Reshaping a minibinder against a Prochlorococcus DUF3067 protein

The target is a DUF3067 domain-containing protein from Prochlorococcus.

Target sequence: MKPLVVDEIIHYLIHRWGKKYDFRLFKRGKYLYFQMMWGFLGQESFPLNEVEYKKSIADKIEILNRCGYSDEVREWLKKVNSRPRLGRAVSLQLNINERMKEFLI

Starting minibinder: QLLTAKQVLQLLWFASKEYGPDPRFLKSLLRFLRKKGLISKKTADIFISEIDEAVAEDPPDEGDEEYEENYEEKNEKVVEKFLNR

Here is the predicted structure of the unmutated complex.
């Protein structure tokens, strides 16, 4: 299982939509959600600079890589067709596995 | 004193990161801002319409239809945090 790399994610976003969208990673109920958000780096209302943005993505993919989700996330990025909108993130639902359970404690 | 459109977008981004980008929550937040006199009805309607368009283009899946009746505490917390940032 090949780990996700920050530049891979950013490269994909630029090639698909020309925008460096933000991401959210959170647990709700029995599921872990990885969400692509409508805000993007360089948008006037977006508060993160480039360094902060890359760090934010790096932190999330470190969790995803450590817990064995990299292939699922990569396949989802290939399949996603819609861009995120205000009020409508583009979401991947993940089952919480044993590695992730220990990480969430 | 009214929030600018830029400030409203910053607040909506902040709220989405903090509590999730749920369209019902974000619309409730916009209505809350209008009720408090922080944005005009026109401004609230513009953003609510954009959210409604996004939902119409990509309706939520059956499992995404969780209902929350009361966003009041969440609205107060997010606005307070945003203004004190």
């Amino acid at each position: 299982m090949k780990p996700l790399v920050v530049d891979e994610i950013i490269h994909y976003l630029i090639h698909r939509w020309g925008k460096k969208y933000d991401f959210r990673l959170f647990k709700r109920g029995k599921y872990l959600y990885f969400q692509m958000m409508w805000g993007f780096l360089g948008q006037e209302s977006f508060p993160l600079n480039e360094v902060e943005y890359k760090k934010s993505i790096a932190d999330k993919i470190e969790i995803l890589n450590r817990c064995g989700y990299s292939d699922e996330v990569r396949e989802w990025l290939k399949k996603v067709n819609s861009r995120p909108r205000l009020g409508r993130a583009v979401s991947l639902q993940l089952n919480i596995n044993e590695r992730m359970k220990e990480f969430l404690i | 004193q009214l929030l600018t459109a830029k400030q409203v977008l910053q607040l909506l981004w902040f709220a989405s990161k903090e509590y999730g980008p749920d369209p019902r929550f974000l619309k409730s937040l916009l209505r809350f801002l209008r009720k408090k006199g922080l944005i005009s009805k026109k401004t609230a309607d513009i953003f609510i319409s954009e959210i409604d368009e996004a939902v119409a283009e990509d309706p939520p899946d059956e499992g995404d239809e969780e209902y929350e009746e009361n966003y009041e505490e969440k609205n107060e917390k997010v606005v307070e945090k945003f203004l004190n940032r």

Nothing here was measured: every structure and outcome is a computational prediction.

The first variant changed binder aspartate 64 to glutamate and ranked far better. Asp64, in a loop, had only grazed the target's Arg88, whereas Glu64 formed a salt bridge with it. The extra methylene probably brought the negative charge within reach. This became the baseline.

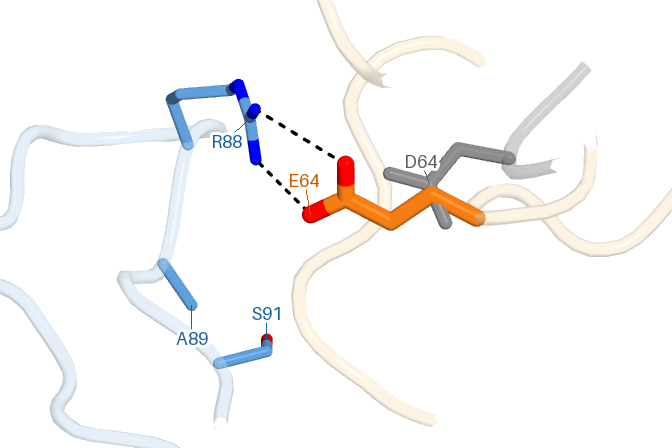
Aspartate 64 to glutamate near target Arg88, with the old side chain in gray, the new in orange and target residues in blue. Dashes in these pictures mark polar contacts in a single prediction; some don't hold up in repeat predictions, and the text doesn't count them.

Lysine 17 to arginine, with alanine 54 to threonine, underperformed badly in silico. In the first helix, Arg17 kept the salt bridge to target Asp22 and reached Leu48 and Ser56, but gave up lysine's hydrogen bonds to Phe23 and Arg24 and its packing on Met37. Thr54, in the third helix, added contacts with target Leu86 and Arg88. Either larger side chain may have fitted poorly.

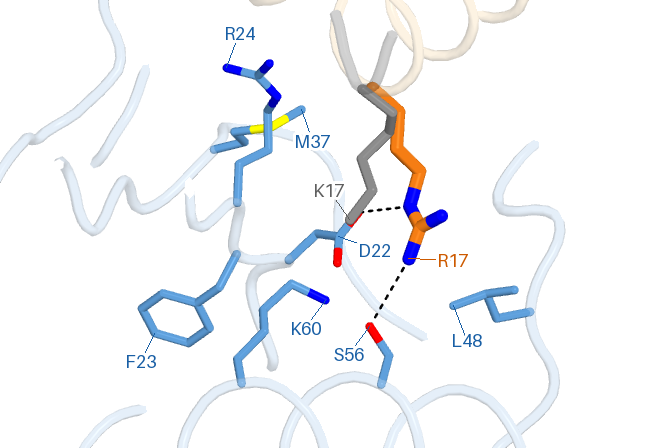
Lysine 17 to arginine among target Asp22, Phe23, Arg24 and Met37.

Changing glutamate 57 to lysine was predicted to impair binding. This third-helix residue still lay against the target's Arg85, but their salt bridge was gone. Replacing an attraction with a like charge is the likely cost.

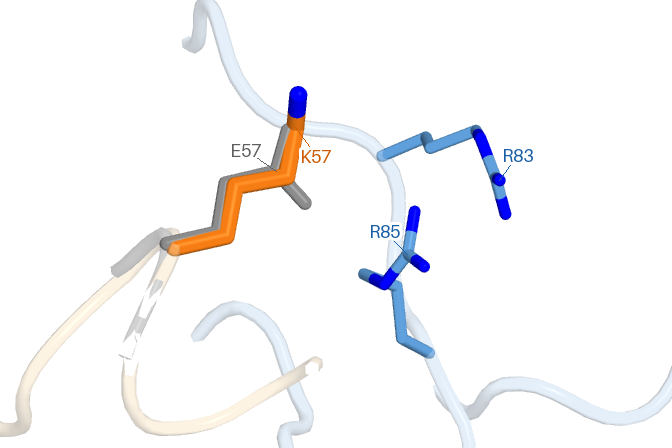
Glutamate 57 to lysine near target Arg83 and Arg85.

Glutamate 53 to arginine and valine 55 to alanine, both in the third helix, together came out behind in the prediction. Arg53 put a positive charge close to target Arg85, and Ala55 lost valine's faint contact with target Gly87. Repulsion is plausible, though the smaller side chain could also have contributed.

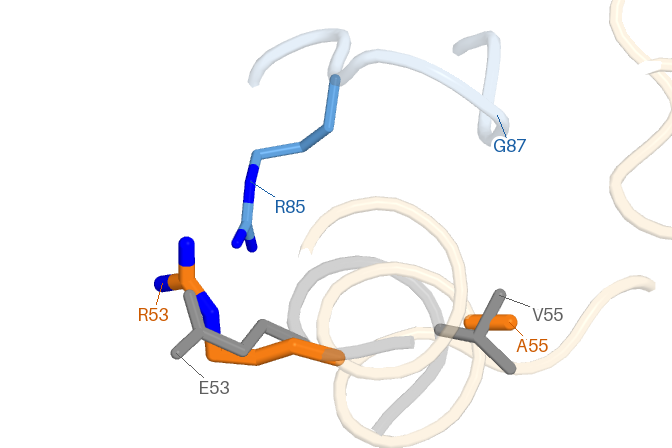
Glutamate 53 to arginine and valine 55 to alanine, with target Arg85 and Gly87.

A variant combining proline 23 to leucine, aspartate 61 to glutamine, glutamate 64 to glutamine and glutamate 65 to alanine ranked far worse. Its position on the target was uncertain. In the baseline, Pro23 had rested on target Gly87 and Glu64 had paired with Arg88. Removing three loop acids, including that partner, may have hurt, as may leucine's bulk.

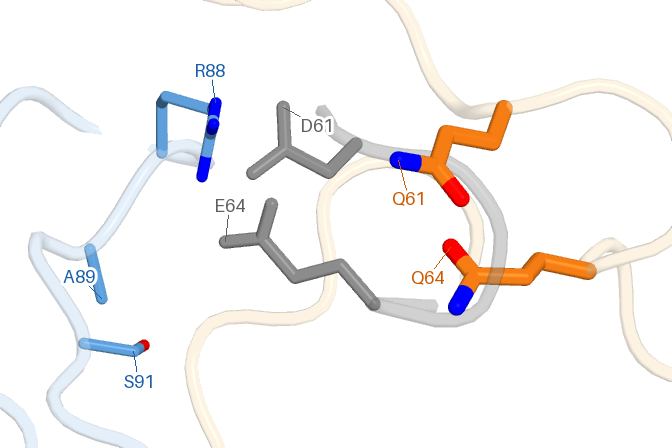
Glutamate 64 and aspartate 61 to glutamine near target Arg88, with the variant laid onto the earlier design's pose.

Leucine 9 to threonine, leucine 12 to alanine, lysine 17 to arginine and glutamate 64 to aspartate were together predicted to bind much more weakly. No reliable placement emerged. Leu9 had touched target Ser45, and Leu12 had packed against Trp38 and Leu86. The variant trimmed this first-helix surface while shortening the acid that reached Arg88, so several causes are possible.

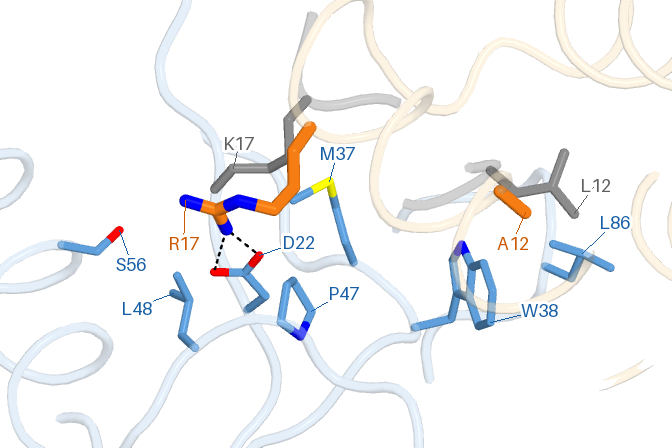
Lysine 17 to arginine and leucine 12 to alanine, with target Asp22, Trp38 and Leu86.

With glutamate 53 to glutamine, the ranking was essentially unchanged. Both residues only brushed target Arg85, which suggests that this charge contributed little. The baseline was kept.

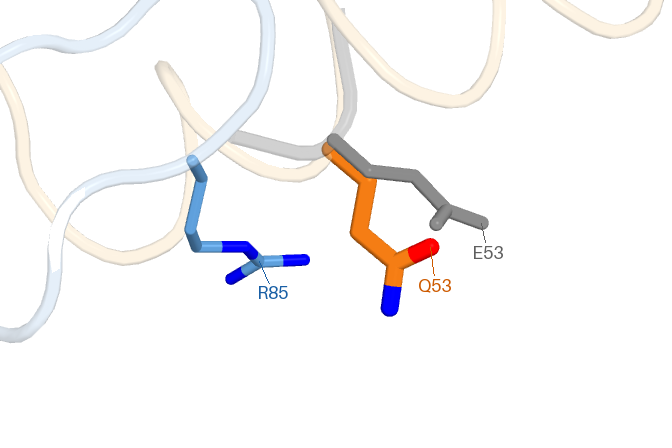
Glutamate 53 to glutamine beside target Arg85.

Pairing glycine 20 to asparagine with alanine 54 to leucine left the design far behind in the prediction, without a dependable binding position. Gly20 had sat in a loop at the edge of target Arg24, and Ala54 against Arg85. Leucine may have crowded that close contact, or the loop may have needed glycine's conformational freedom.

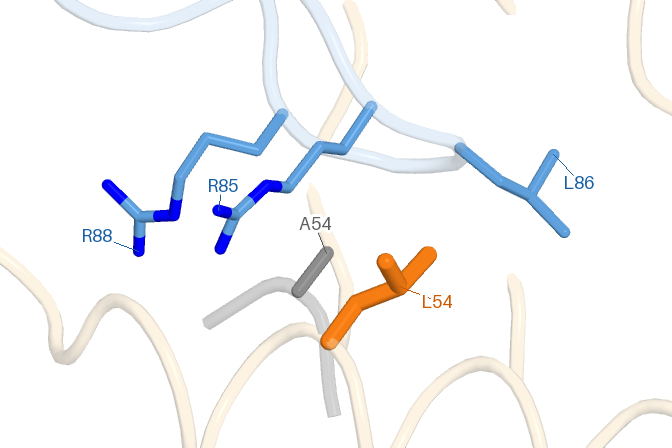
Alanine 54 to leucine near target Arg85, Leu86 and Arg88.

Binder aspartate 22 to alanine, plus leucine 26 to serine, ranked worse. Both positions, at the approach to the second helix and within it, stayed only lightly in touch with target Gly87. Ser26 no longer reached Leu86, and binder Ile51 lost its packing on Gly87. Leu26 may have supported this patch, but the contacts do not settle it.

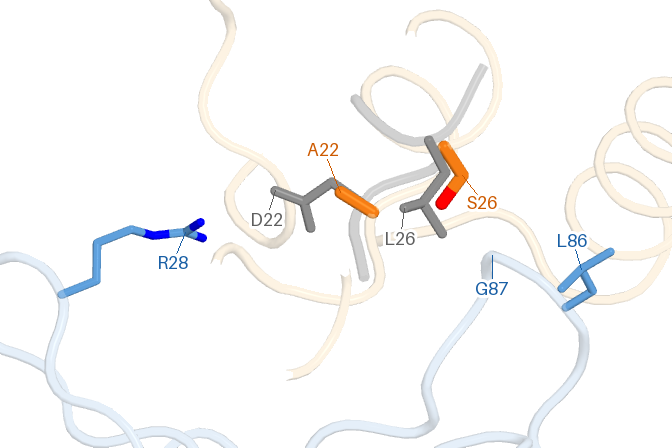
Leucine 26 to serine and aspartate 22 to alanine, with target Arg28, Leu86 and Gly87.

Proline 23 to alanine, alongside aspartate 58 to asparagine, outperformed the baseline in silico. Ala23 still packed on target Gly87 and added a backbone-to-backbone hydrogen bond with it. Unlike proline, alanine has an amide hydrogen to donate, which may explain the gain, though neither mutation was tested alone. In the loop, Asn58 lost the salt bridge to target Arg88 but retained its backbone hydrogen bond. Both mutations were carried forward.

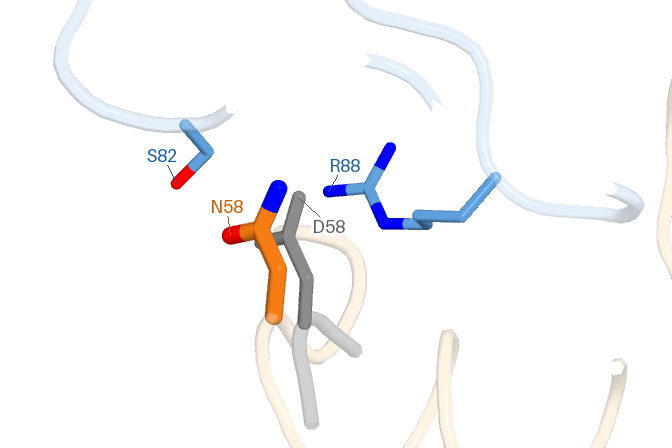
Aspartate 58 to asparagine near target Ser82 and Arg88.

Leucine 9 to alanine, tryptophan 13 to methionine, glutamate 18 to histidine and glutamate 53 to aspartate were jointly predicted to improve binding. Met13 gave up tryptophan's hydrogen bond to target Asp22 and its contact with Pro47, kept Trp38 and Phe46, and added Gln43 and Ser45. Ala9 largely withdrew from Trp38 and Ser45, His18 stayed peripheral, and Asp53 lacked the Arg85 salt bridge that Glu53 had made in the latest baseline.

Flexible methionine may have let the helix settle differently, since binder Lys6 and Lys17 gained hydrogen bonds to target Ser45 and Ser56, respectively. No single mutation can be credited, and all four entered the baseline.

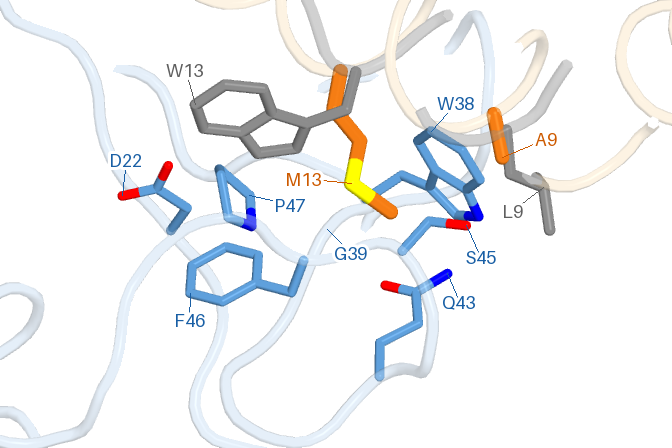
Tryptophan 13 to methionine and leucine 9 to alanine, with target Trp38, Gln43, Ser45 and Phe46.

The variant with glutamine 10 to leucine and alanine 23 to serine underperformed in silico. Leu10 packed on target Ser45 as glutamine had, and Ser23 preserved both the packing and the backbone bond to Gly87. These contacts leave the drop unexplained.

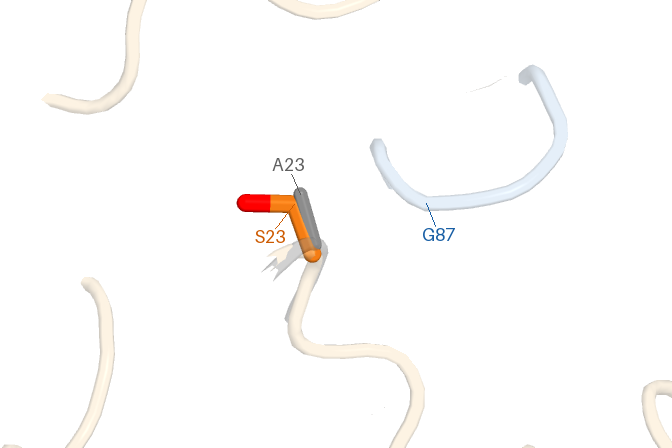
Alanine 23 to serine beside target Gly87.

Leucine 26 to arginine, with glutamate 50 to aspartate, was predicted to weaken binding greatly, and the complex could not be modelled with confidence. Glu50, in the third helix, had formed a salt bridge with target Arg85 and packed on Leu86. Aspartate may have been too short for that role, while Arg26 would bring a charge near the greasy Leu86.

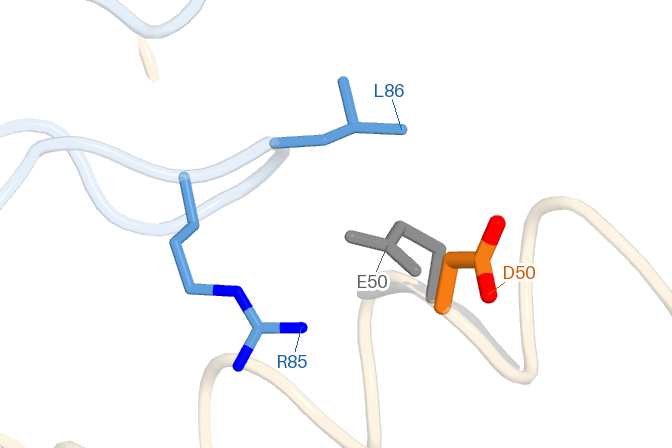
Glutamate 50 to aspartate near target Arg85 and Leu86, with the variant laid onto the earlier design's pose.

Reverting alanine 23 to proline and glutamate 64 to aspartate ranked worse. Pro23 lost the backbone bond to target Gly87, while Asp64 lost both the Arg88 salt bridge and a backbone hydrogen bond to Arg28. This fits the earlier readings of both positions, without separating their effects.

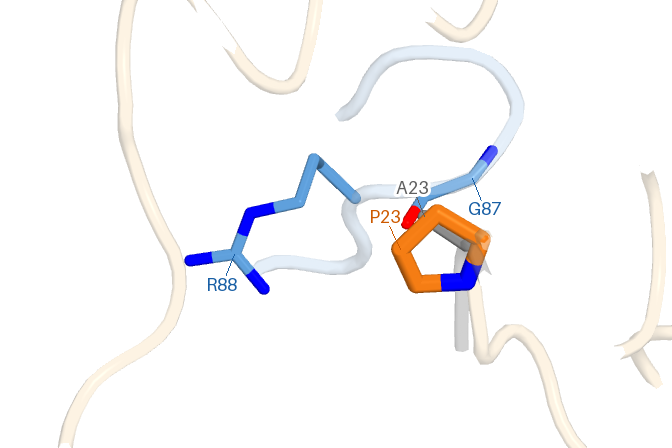
Alanine 23 to proline near target Gly87 and Arg88.

Glutamate 66 to glutamine came out level in the prediction. This loop residue went from packing on target Arg28 to skimming it, and Glu64 lost its bond to the same arginine. Those contacts appeared dispensable, and the baseline stood.

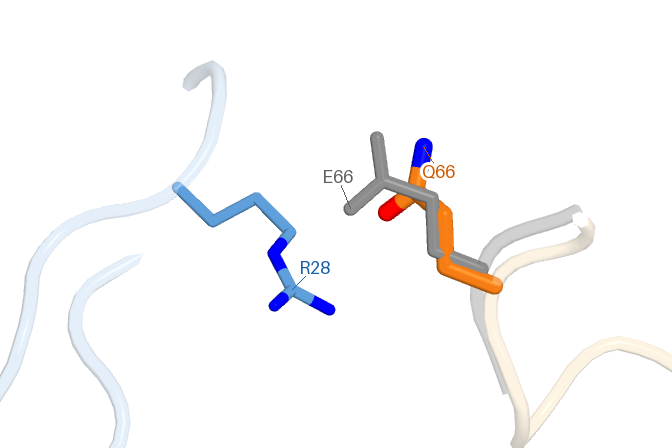
Glutamate 66 to glutamine beside target Arg28.

Switching lysine 17 to glutamate was predicted to make binding weaker. The backbone bond to target Arg24 survived, but the Ser56 hydrogen bond and Met37 packing disappeared, and the salt bridge with Asp22 became a meeting of like charges. That apparently outweighed any relief from removing a positive charge near target Lys60.

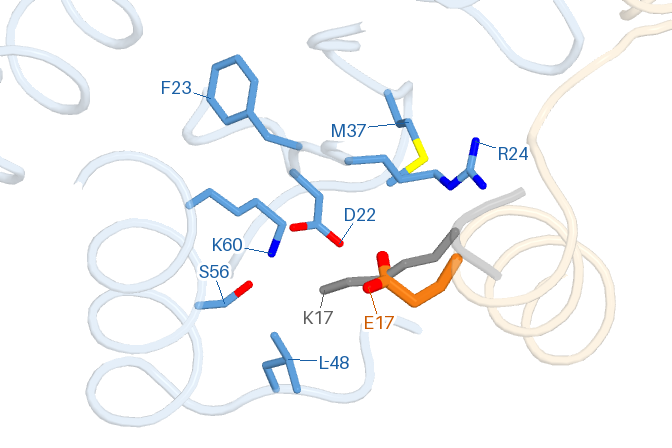
Lysine 17 to glutamate among target Asp22, Met37, Ser56 and Lys60.

Alanine 9 to proline, leucine 12 to alanine, alanine 54 to glycine and proline 59 to aspartate together ranked far worse. Pro9 packed on target Ser45, but Ala12 lost Trp38 and hardly reached Leu86. Gly54 loosened against Arg85 and Arg88, and Asp59 made no lasting contact. Lost packing probably mattered, and proline and glycine can also destabilize helices.

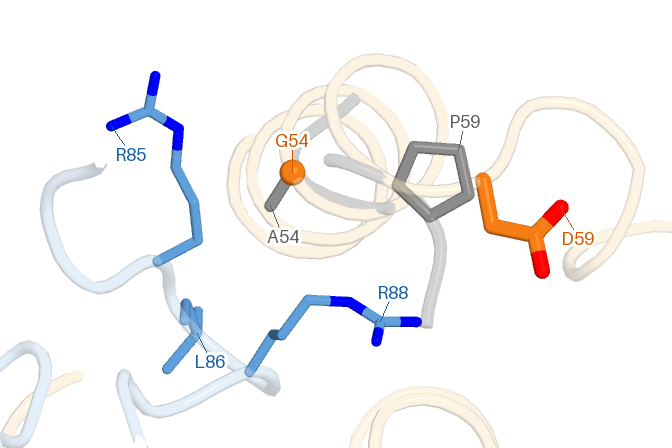
Alanine 54 to glycine and proline 59 to aspartate, with target Arg85, Leu86 and Arg88.

The best design overall carried Ala9, Met13, His18, Ala23, Asp53, Asn58 and Glu64. It ranked far better than the start, with a confidently predicted interface.

Final sequence: QLLTAKQVAQLLMFASKHYGPDARFLKSLLRFLRKKGLISKKTADIFISEIDDAVAENPPDEGEEEYEENYEEKNEKVVEKFLNR

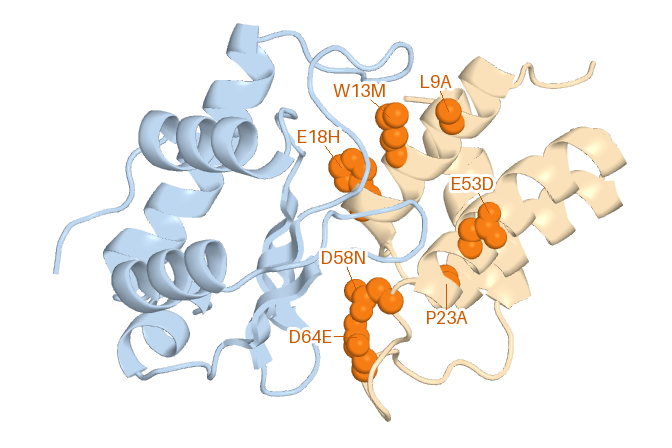
The final complex, with the target in pale blue, the binder in pale orange and side chains that differ from the start as orange spheres.

The predictions favor a binder that meets the target's Arg85 and Arg88 with well-placed acids: glutamate at 57 and 50 for the former and at 64 for the latter, where aspartate fell short. Not every acid mattered, as positions 53 and 66 each tolerated glutamine. Across the interface, they favor lysine at 17, facing target Asp22.

They also favor hydrophobic side chains, Leu12 and Met13, against target Trp38, Phe46 and Leu86, with Ile51 helping to cover Leu86. Alanine appeared to suit position 23, where the backbone bonded to target Gly87, and position 54, close against the arginines. These preferences are less certain because they came from combined mutations, as did the case for keeping Leu26. The changes to avoid, according to the predictions, are positive charges beside target Arg85, an acid at 17, shortening Glu64 and, more tentatively, shrinking Leu12 or changing the size of Ala54.